# An antibody Fv against a coelacanth pyrin domain protein

The surface this binder covers is built from helices and short loops, with acidic side chains running through its middle and basic and nonpolar ones to either side. It belongs to pyrin domain-containing protein 1-like from Latimeria chalumnae, and our binder is an antibody Fv. Nothing here has been tested at the bench: the structures and every effect on binding are a model's predictions.

Target sequence: MDKPIKHILYNILSELTGSEPKTFKWMLQDLKVKDGYRNILKGELEEADKCDLTDLLISYYPGGYAAEVMKNVLDVINKKDLAAKLNEEVQRGVNTSSTAT

Starting design: VH: EVQLQQSGPELVKPGASVKMSCKASGYNFTDFGMHWNKQSHGKSLEWIGYIDPLYGDTGYNHKFKGKATLTVDKSSSTAYMDVRTLTSEDSAVYYCGRTLLRAIKYWGQGTTLTVSS VL: DVLMTQTPLSLPVSLGDQASISCRSSQTVLDSLGINRLEWYLQKPGQSPKLLIYKASNRFSGVPDRFSGSGSGTDFTLKISRVEAEDLGVYYCFQSLHSPYTFGGGTKLEIK

The predicted pose of the binder on its target:
Amino acid sequence: MDKPIKHILYNILSELTGSEPKTFKWMLQDLKVKDGYRNILKGELEEADKCDLTDLLISYYPGGYAAEVMKNVLDVINKKDLAAKLNEEVQRGVNTSSTAT
Amino acid sequence: EVQLQQSGPELVKPGASVKMSCKASGYNFTDFGMHWNKQSHGKSLEWIGYIDPLYGDTGYNHKFKGKATLTVDKSSSTAYMDVRTLTSEDSAVYYCGRTLLRAIKYWGQGTTLTVSS
Amino acid sequence: DVLMTQTPLSLPVSLGDQASISCRSSQTVLDSLGINRLEWYLQKPGQSPKLLIYKASNRFSGVPDRFSGSGSGTDFTLKISRVEAEDLGVYYCFQSLHSPYTFGGGTKLEIK
Repeated sequence: MDKPIKHILYNILSELTGSEPKTFKWMLQDLKVKDGYRNILKGELEEADKCDLTDLLISYYPGGYAAEVMKNVLDVINKKDLAAKLNEEVQRGVNTSSTAT
Repeated sequence: EVQLQQSGPELVKPGASVKMSCKASGYNFTDFGMHWNKQSHGKSLEWIGYIDPLYGDTGYNHKFKGKATLTVDKSSSTAYMDVRTLTSEDSAVYYCGRTLLRAIKYWGQGTTLTVSS
Repeated sequence: DVLMTQTPLSLPVSLGDQASISCRSSQTVLDSLGINRLEWYLQKPGQSPKLLIYKASNRFSGVPDRFSGSGSGTDFTLKISRVEAEDLGVYYCFQSLHSPYTFGGGTKLEIK
């Protein structure tokens, strides 16, 4: 069984090191999002650990949109390896659920 | 330095409405959500709802839908709660509170509402 | 709605005693990432509530280390290792996982 989307996002965030978590949050707070969605409140992001950040992403960007948001931020902060890993993990979940036995 | 200053006590008659305020200072008002809670005399606290001060979005406890309305004025850094169709069951102390990731870190001093005929 | 049951309702103590307060929820407050969305507040006489503990066991900034939170899922405990006069008041647990968010009924910590 593939991991729930929450766990995929959490694991990707856990691979950010040094100042990268702060940079991720900084880029996320002003990211242009799709119409009908809103940016996460800046104060919430500043205080968020990676569990909180995962919860905020899912709450603000339900469905598959949270993963797209995370991918966009990862690309901007030059973590393209993590962006690719995220995309692979999400595609594995989609393909497996359609053919589950 | 973070302060939530609530409006003064209210004594009102049944059937009326009241609008109470919560003025924030010491932080950027639109950076954090605002929650409202009710404490009836001799009873525990009840969560009323929250408001996102940047966009004005609200979420309500189903028990207070249609009873309470949450709004903000960004220019004055003030949150408001309007409580309508008052009865004696609405007599309580009402608190505003600024969140810290679902927890309520800072509480106003409370507004006492007394509904009396 | 999630019912939060606190015991005892009143806890008489002498200064310097250890105190233990229980909170039980009718549904788990452990989220899918393993975080307990459970807070503890203290309301001193004539004051508004103040945050003590978040995520079941994390002390909020400025809260003395004599306060500790523990438990998971549906059963939680707040302990005060050595009660001081400033600790007197009513303690509330609060769950922030399931809307509507709900408080426990309170536990009054008071002098014998």

Numbering runs sequentially along each chain. Binder residues are marked VH or VL, and unmarked residues belong to the target. We compare each variant with the working design, the best so far.

## The heavy-chain loops and their light-chain neighbors

We begin in CDR-H1 with glycine in place of VH Asp31, whose backbone hydrogen-bonds to that of target Gly43. Taken on its own, this mutation appears to disfavor binding in the model. No reliable pose emerges. Glycine could make the same bond, so perhaps its flexibility unsettles the loop.

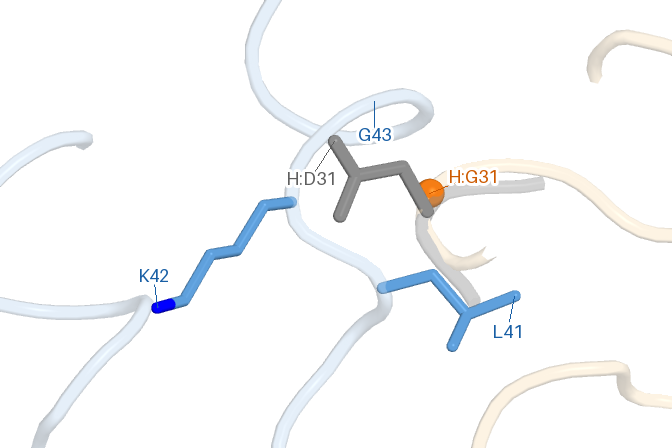
Glycine in place of VH Asp31 near Leu41, Lys42 and Gly43, with the old side chain gray, the new one orange and target residues blue. Dashes in these pictures mark polar contacts in a single prediction; only those that persist from model to model count as bonds in the text.

Next comes leucine in place of that same VH Asp31, with aspartate in place of VL Leu33, which rests against Lys6, Cys51 and Thr54. Judged against the working design, the pair confers greatly diminished predicted binding. The pose is again uncertain. Putting a charge into a nonpolar contact may be costly, though we cannot separate the two mutations.

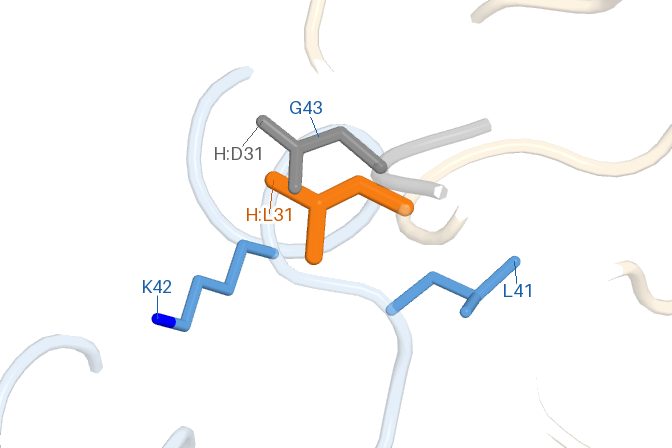
Leucine in place of VH Asp31, overlaid on the earlier pose near Leu41, Lys42 and Gly43.

In CDR-H2, we try asparagine in place of VH Asp52, which lies against target Leu41. Adding this mutation should make binding tighter. The Leu41 contact persists, although VH Leu101 loses touch with Glu47. A neutral amide plausibly suits a nonpolar neighbor, and an acidic surface, better than a carboxylate does. This variant becomes the working design.

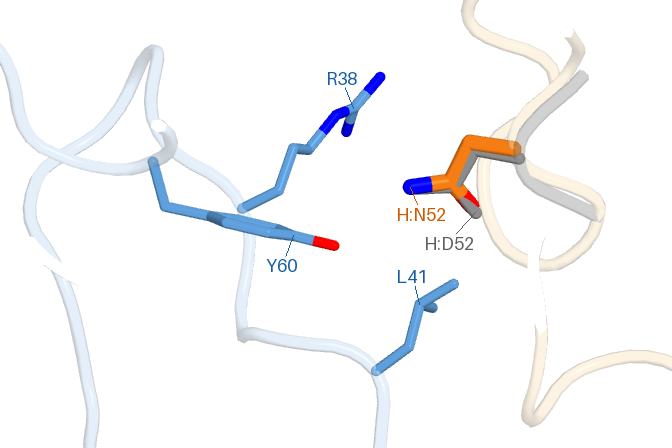
Asparagine in place of VH Asp52, with Arg38, Leu41 and Tyr60.

Now we put tyrosine in place of both VH Phe32, which contacts Gly43 and Glu47, and VH Asp57, which forms a salt bridge with Arg38. These mutations are predicted to compromise affinity severely. The model cannot place the binder with confidence. Losing the charge pair could be responsible, as could crowding by the added hydroxyl at VH position 32.

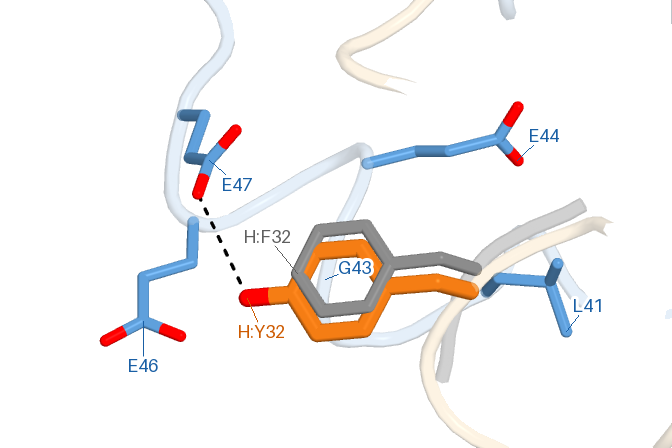
Tyrosine in place of VH Phe32, near Leu41, Gly43, Glu44 and Glu47.

## CDR-L1 and the helices beneath it

Consider asparagine in place of VL Asp31, currently without a steady partner, and glycine in place of VL Leu33, which touches Lys6, Cys51 and Thr54. Taken together, they appear to disfavor binding strongly in the model. There is no trustworthy pose to inspect, but the missing leucine side chain is a reasonable suspect.

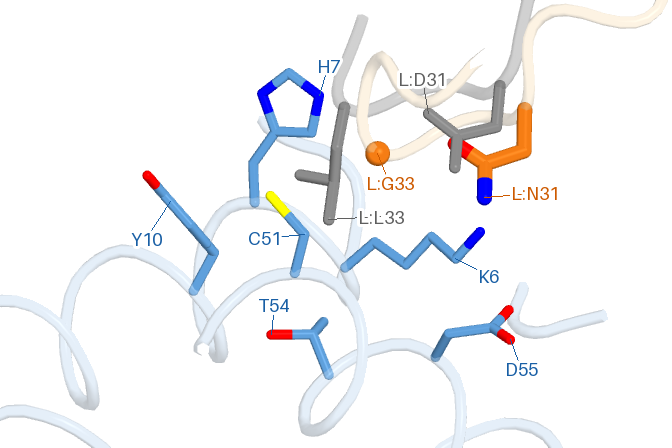
Glycine in place of VL Leu33 and asparagine in place of VL Asp31, overlaid on the earlier pose near Lys6, Cys51, Thr54 and Asp55.

In the same loop we try aspartate in place of VL Ser32, whose backbone hydrogen-bonds to His7, and valine in place of VL Ile35, which sits against Cys51. Compared with the working design, the pair confers improved predicted binding. Both contacts survive, so they offer no explanation. The new acid may suit nearby Lys3 and Lys6, but neither mutation is tested alone. We carry both forward.

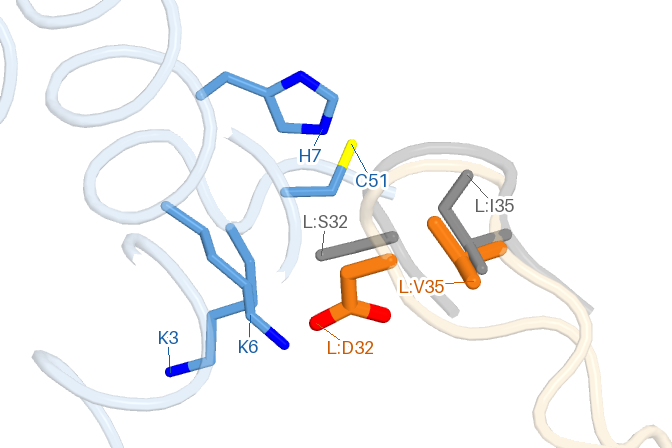
Aspartate in place of VL Ser32 and valine in place of VL Ile35, with Lys3, Lys6, His7 and Cys51.

## Around the target's Arg38 and Leu41

The next variant has tyrosine in place of VH Asp31, the backbone partner of Gly43, and glutamate in place of VH Pro53, which only grazes Leu41. Adding these should make binding little different. The tyrosine keeps the backbone bond and leans on Lys42, the glutamate finds no lasting partner, and VH Lys105 gains a salt bridge with Glu47. Gains and costs may cancel. The working design stands.

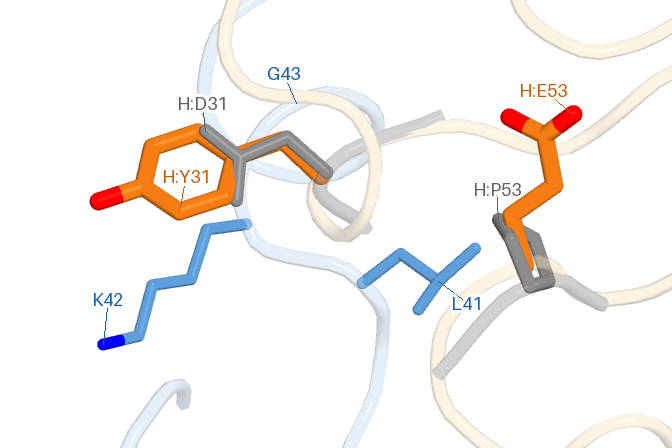
Tyrosine in place of VH Asp31 and glutamate in place of VH Pro53, with Leu41, Lys42 and Gly43.

We then take valine in place of VH Thr30, at the fringe of Leu41, and threonine in place of VH Tyr55, which lies against Arg38 and hydrogen-bonds to the Asn39 backbone. These mutations are expected to compromise affinity badly. The valine remains peripheral. The threonine still touches Arg38, but the hydrogen bond disappears, as does the salt bridge from VH Asp57 to Arg38. The tyrosine's reach probably helps organize this corner.

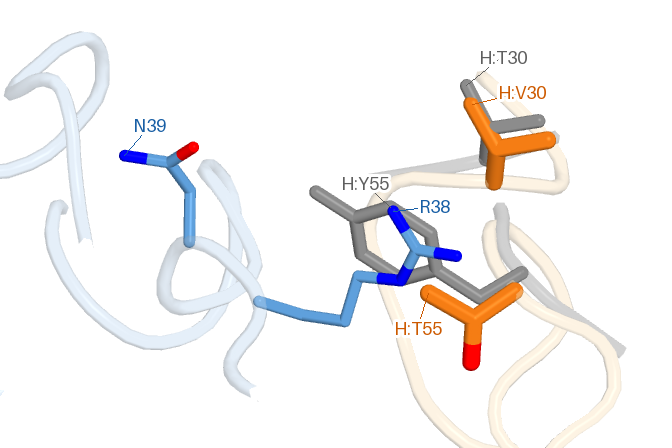
Threonine in place of VH Tyr55 and valine in place of VH Thr30, with Arg38 and Asn39.

## CDR-H3 and the acidic center

Here we combine glutamine in place of VH Arg102, the salt-bridge partner of Asp55, with serine in place of VL Leu33, now nestled among Lys6, His7, Tyr10, Cys51 and Thr54. Together they appear to disfavor binding strongly in the model, and the pose shifts.

The glutamine hydrogen-bonds to Glu44 and Ser59 and touches Leu56, while the serine makes a backbone bond to Lys6 and meets Ile58. VH Tyr55 loses its hold on Arg38 and its bond to Asn39, and VH Asp31 approaches the like-charged Glu46. The new contacts seem unable to replace the old anchors.

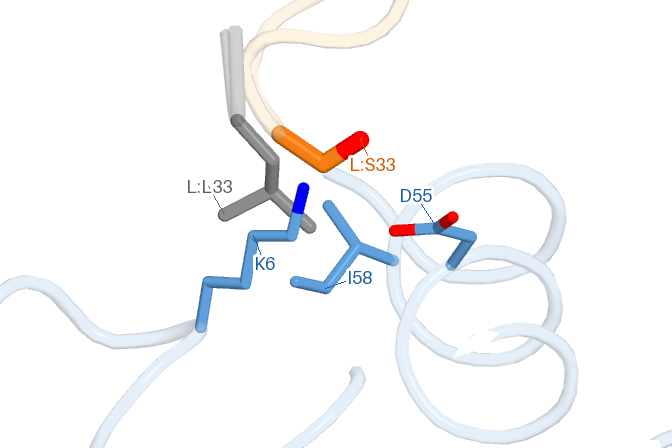
Serine in place of VL Leu33 near Lys6, Asp55 and Ile58, with the old binder overlaid on the new pose.

Next is tyrosine in place of VH Leu101, which lies across Glu44, Glu47, Ala48 and Asp52. Judged against the working design, it confers essentially no change in predicted binding. The ring instead contacts Asp52, Asp55 and Leu56, with a hydrogen bond to Asp55, and VH Lys105 pairs with Glu47. This looks like an even trade, and we keep leucine.

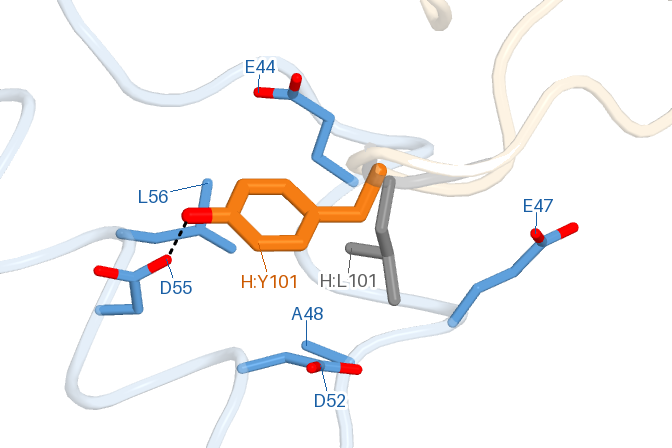
Tyrosine in place of VH Leu101, among Glu44, Glu47, Ala48, Asp52, Asp55 and Leu56.

## The heavy-chain rim

Now consider tryptophan in place of VH Leu54, which rests on target Leu41. Adding it should make binding weaker. The indole hardly reaches Leu41, perhaps because a broad, rigid ring cannot settle where the slimmer chain does.

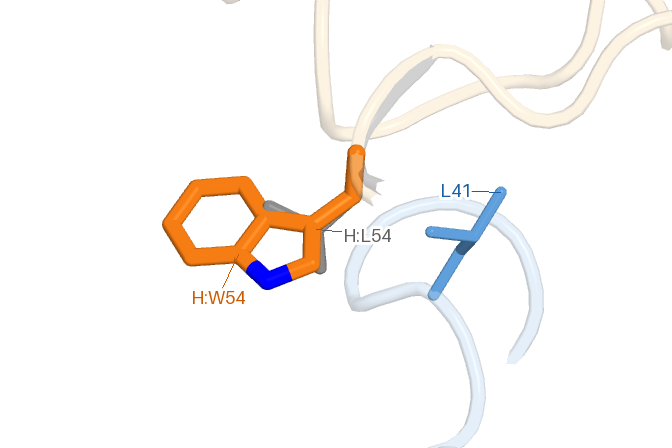
Tryptophan in place of VH Leu54, beside Leu41.

Nearby, we try aspartate in place of VH Thr30, which just brushes Leu41. This mutation is predicted to compromise affinity. The contact remains marginal and does not explain the loss, though extra negative charge on this side may be unwelcome.

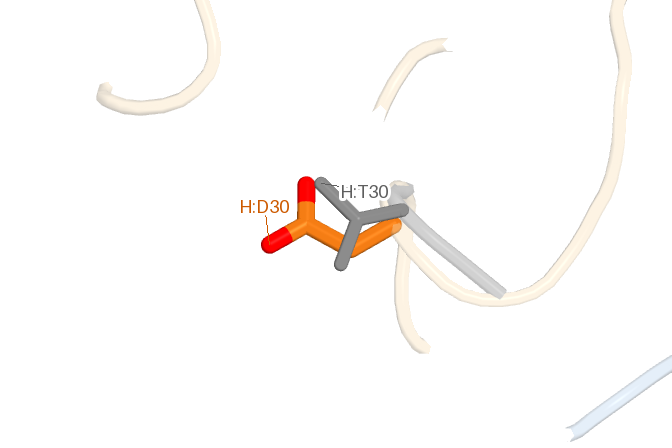
Aspartate in place of VH Thr30, with no target residue close enough to draw.

Then comes lysine in place of VH Leu54, again at Leu41, with serine in place of VH Thr99, which has no steady target contact. Taken together, they appear to favor binding in the model. The lysine keeps the Leu41 contact, the serine stays clear of the target, and VH Asp31 gains contact with Lys42. Lysine's flexible carbon chain may pack like leucine while bringing positive charge toward an acidic face, but the serine could contribute too. Both join the working design.

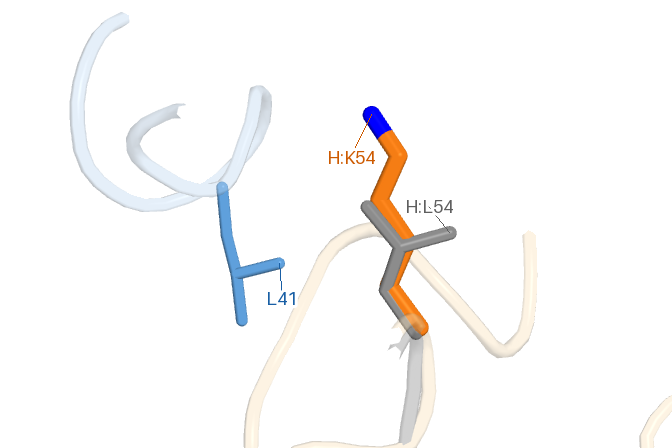
Lysine in place of VH Leu54, beside Leu41.

## From CDR-L1 across to CDR-H2

We return to glycine in place of VL Leu33, this time alone; the leucine contacts Lys6, Tyr10, Cys51 and Thr54. Against the working design, it confers greatly diminished predicted binding. Only a faint touch on Lys6 remains, and VL Asp31 sits near the like-charged Asp55. This isolates the leucine's importance and suggests that its lost packing also hurts the earlier variants that replace it.

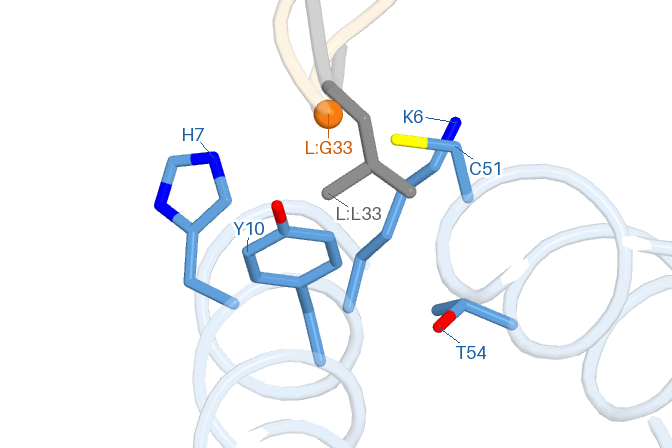
Glycine in place of VL Leu33, with Lys6, His7, Tyr10, Cys51 and Thr54.

Further along, we put tyrosine in place of VL Arg37, which forms salt bridges with Asp52 and Asp55. Adding this mutation should make binding tighter. The tyrosine only skims Asp55, and both bridges go, but VL Asp31 gains one with Lys6. The arginine may be redundant, since VL Lys55 and VH Arg102 already serve those acids. We adopt the tyrosine.

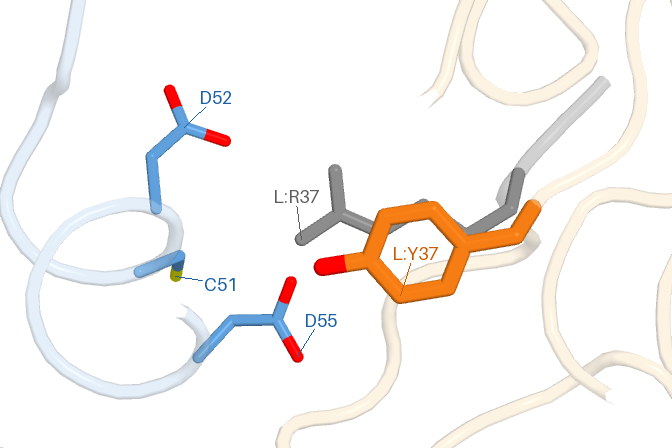
Tyrosine in place of VL Arg37, near Cys51, Asp52 and Asp55.

Across the interface, we try asparagine in place of VH Tyr50, which lightly touches Leu41 and Glu44. This mutation is predicted to spare affinity, leaving it about the same. The asparagine makes no steady contact, suggesting that those light touches contribute little. The working design keeps its tyrosine.

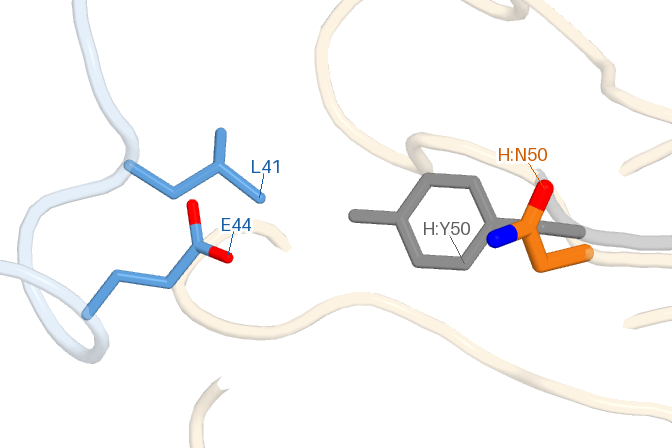
Asparagine in place of VH Tyr50, near Leu41 and Glu44.

## What this surface wants

The best design carries VH Asn52, Lys54 and Ser99, with VL Asp32, Val35 and Tyr37. Its predicted binding is far better than the starting design's, and its interface is modelled with confidence.

Final design: VH: EVQLQQSGPELVKPGASVKMSCKASGYNFTDFGMHWNKQSHGKSLEWIGYINPKYGDTGYNHKFKGKATLTVDKSSSTAYMDVRTLTSEDSAVYYCGRSLLRAIKYWGQGTTLTVSS VL: DVLMTQTPLSLPVSLGDQASISCRSSQTVLDDLGVNYLEWYLQKPGQSPKLLIYKASNRFSGVPDRFSGSGSGTDFTLKISRVEAEDLGVYYCFQSLHSPYTFGGGTKLEIK

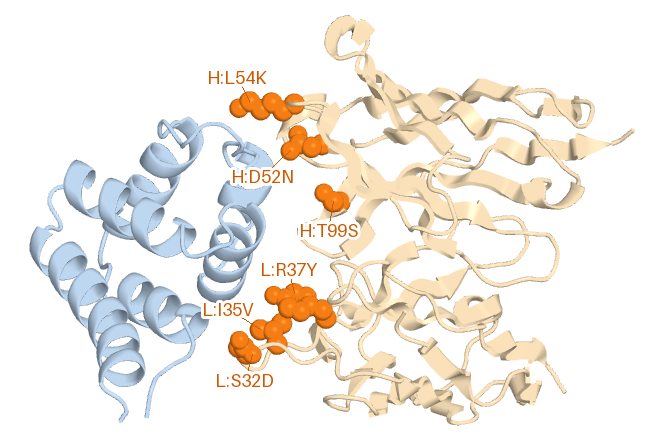
The final complex, with the target pale blue, the binder pale orange and side chains that differ from the start as orange spheres.

The predictions favor a substantial nonpolar side chain at VL position 33, where leucine fills the patch around Lys6, Tyr10, Cys51 and Thr54. At the opposite edge, they favor keeping VH Tyr55 and VH Asp57 against Arg38, and VH Phe32 beside the backbone bond from VH Asp31 to Gly43, although the evidence for those three side chains comes from paired mutations. Target Leu41 appears to suit a neutral amide at VH position 52 and a slim, flexible chain at VH position 54.

In the acidic center, leucine or tyrosine serves at VH position 101. The favored charge pairs join VH Arg102 to Asp55, VL Lys55 to Asp49 and Asp52, and VL Asp31 to Lys6. More salt bridges need not help, since tyrosine is preferred to arginine at VL position 37. The predictions argue against shrinking VL Leu33, and against glycine at VH position 31, aspartate at VH positions 30 and 52, and tryptophan at VH position 54.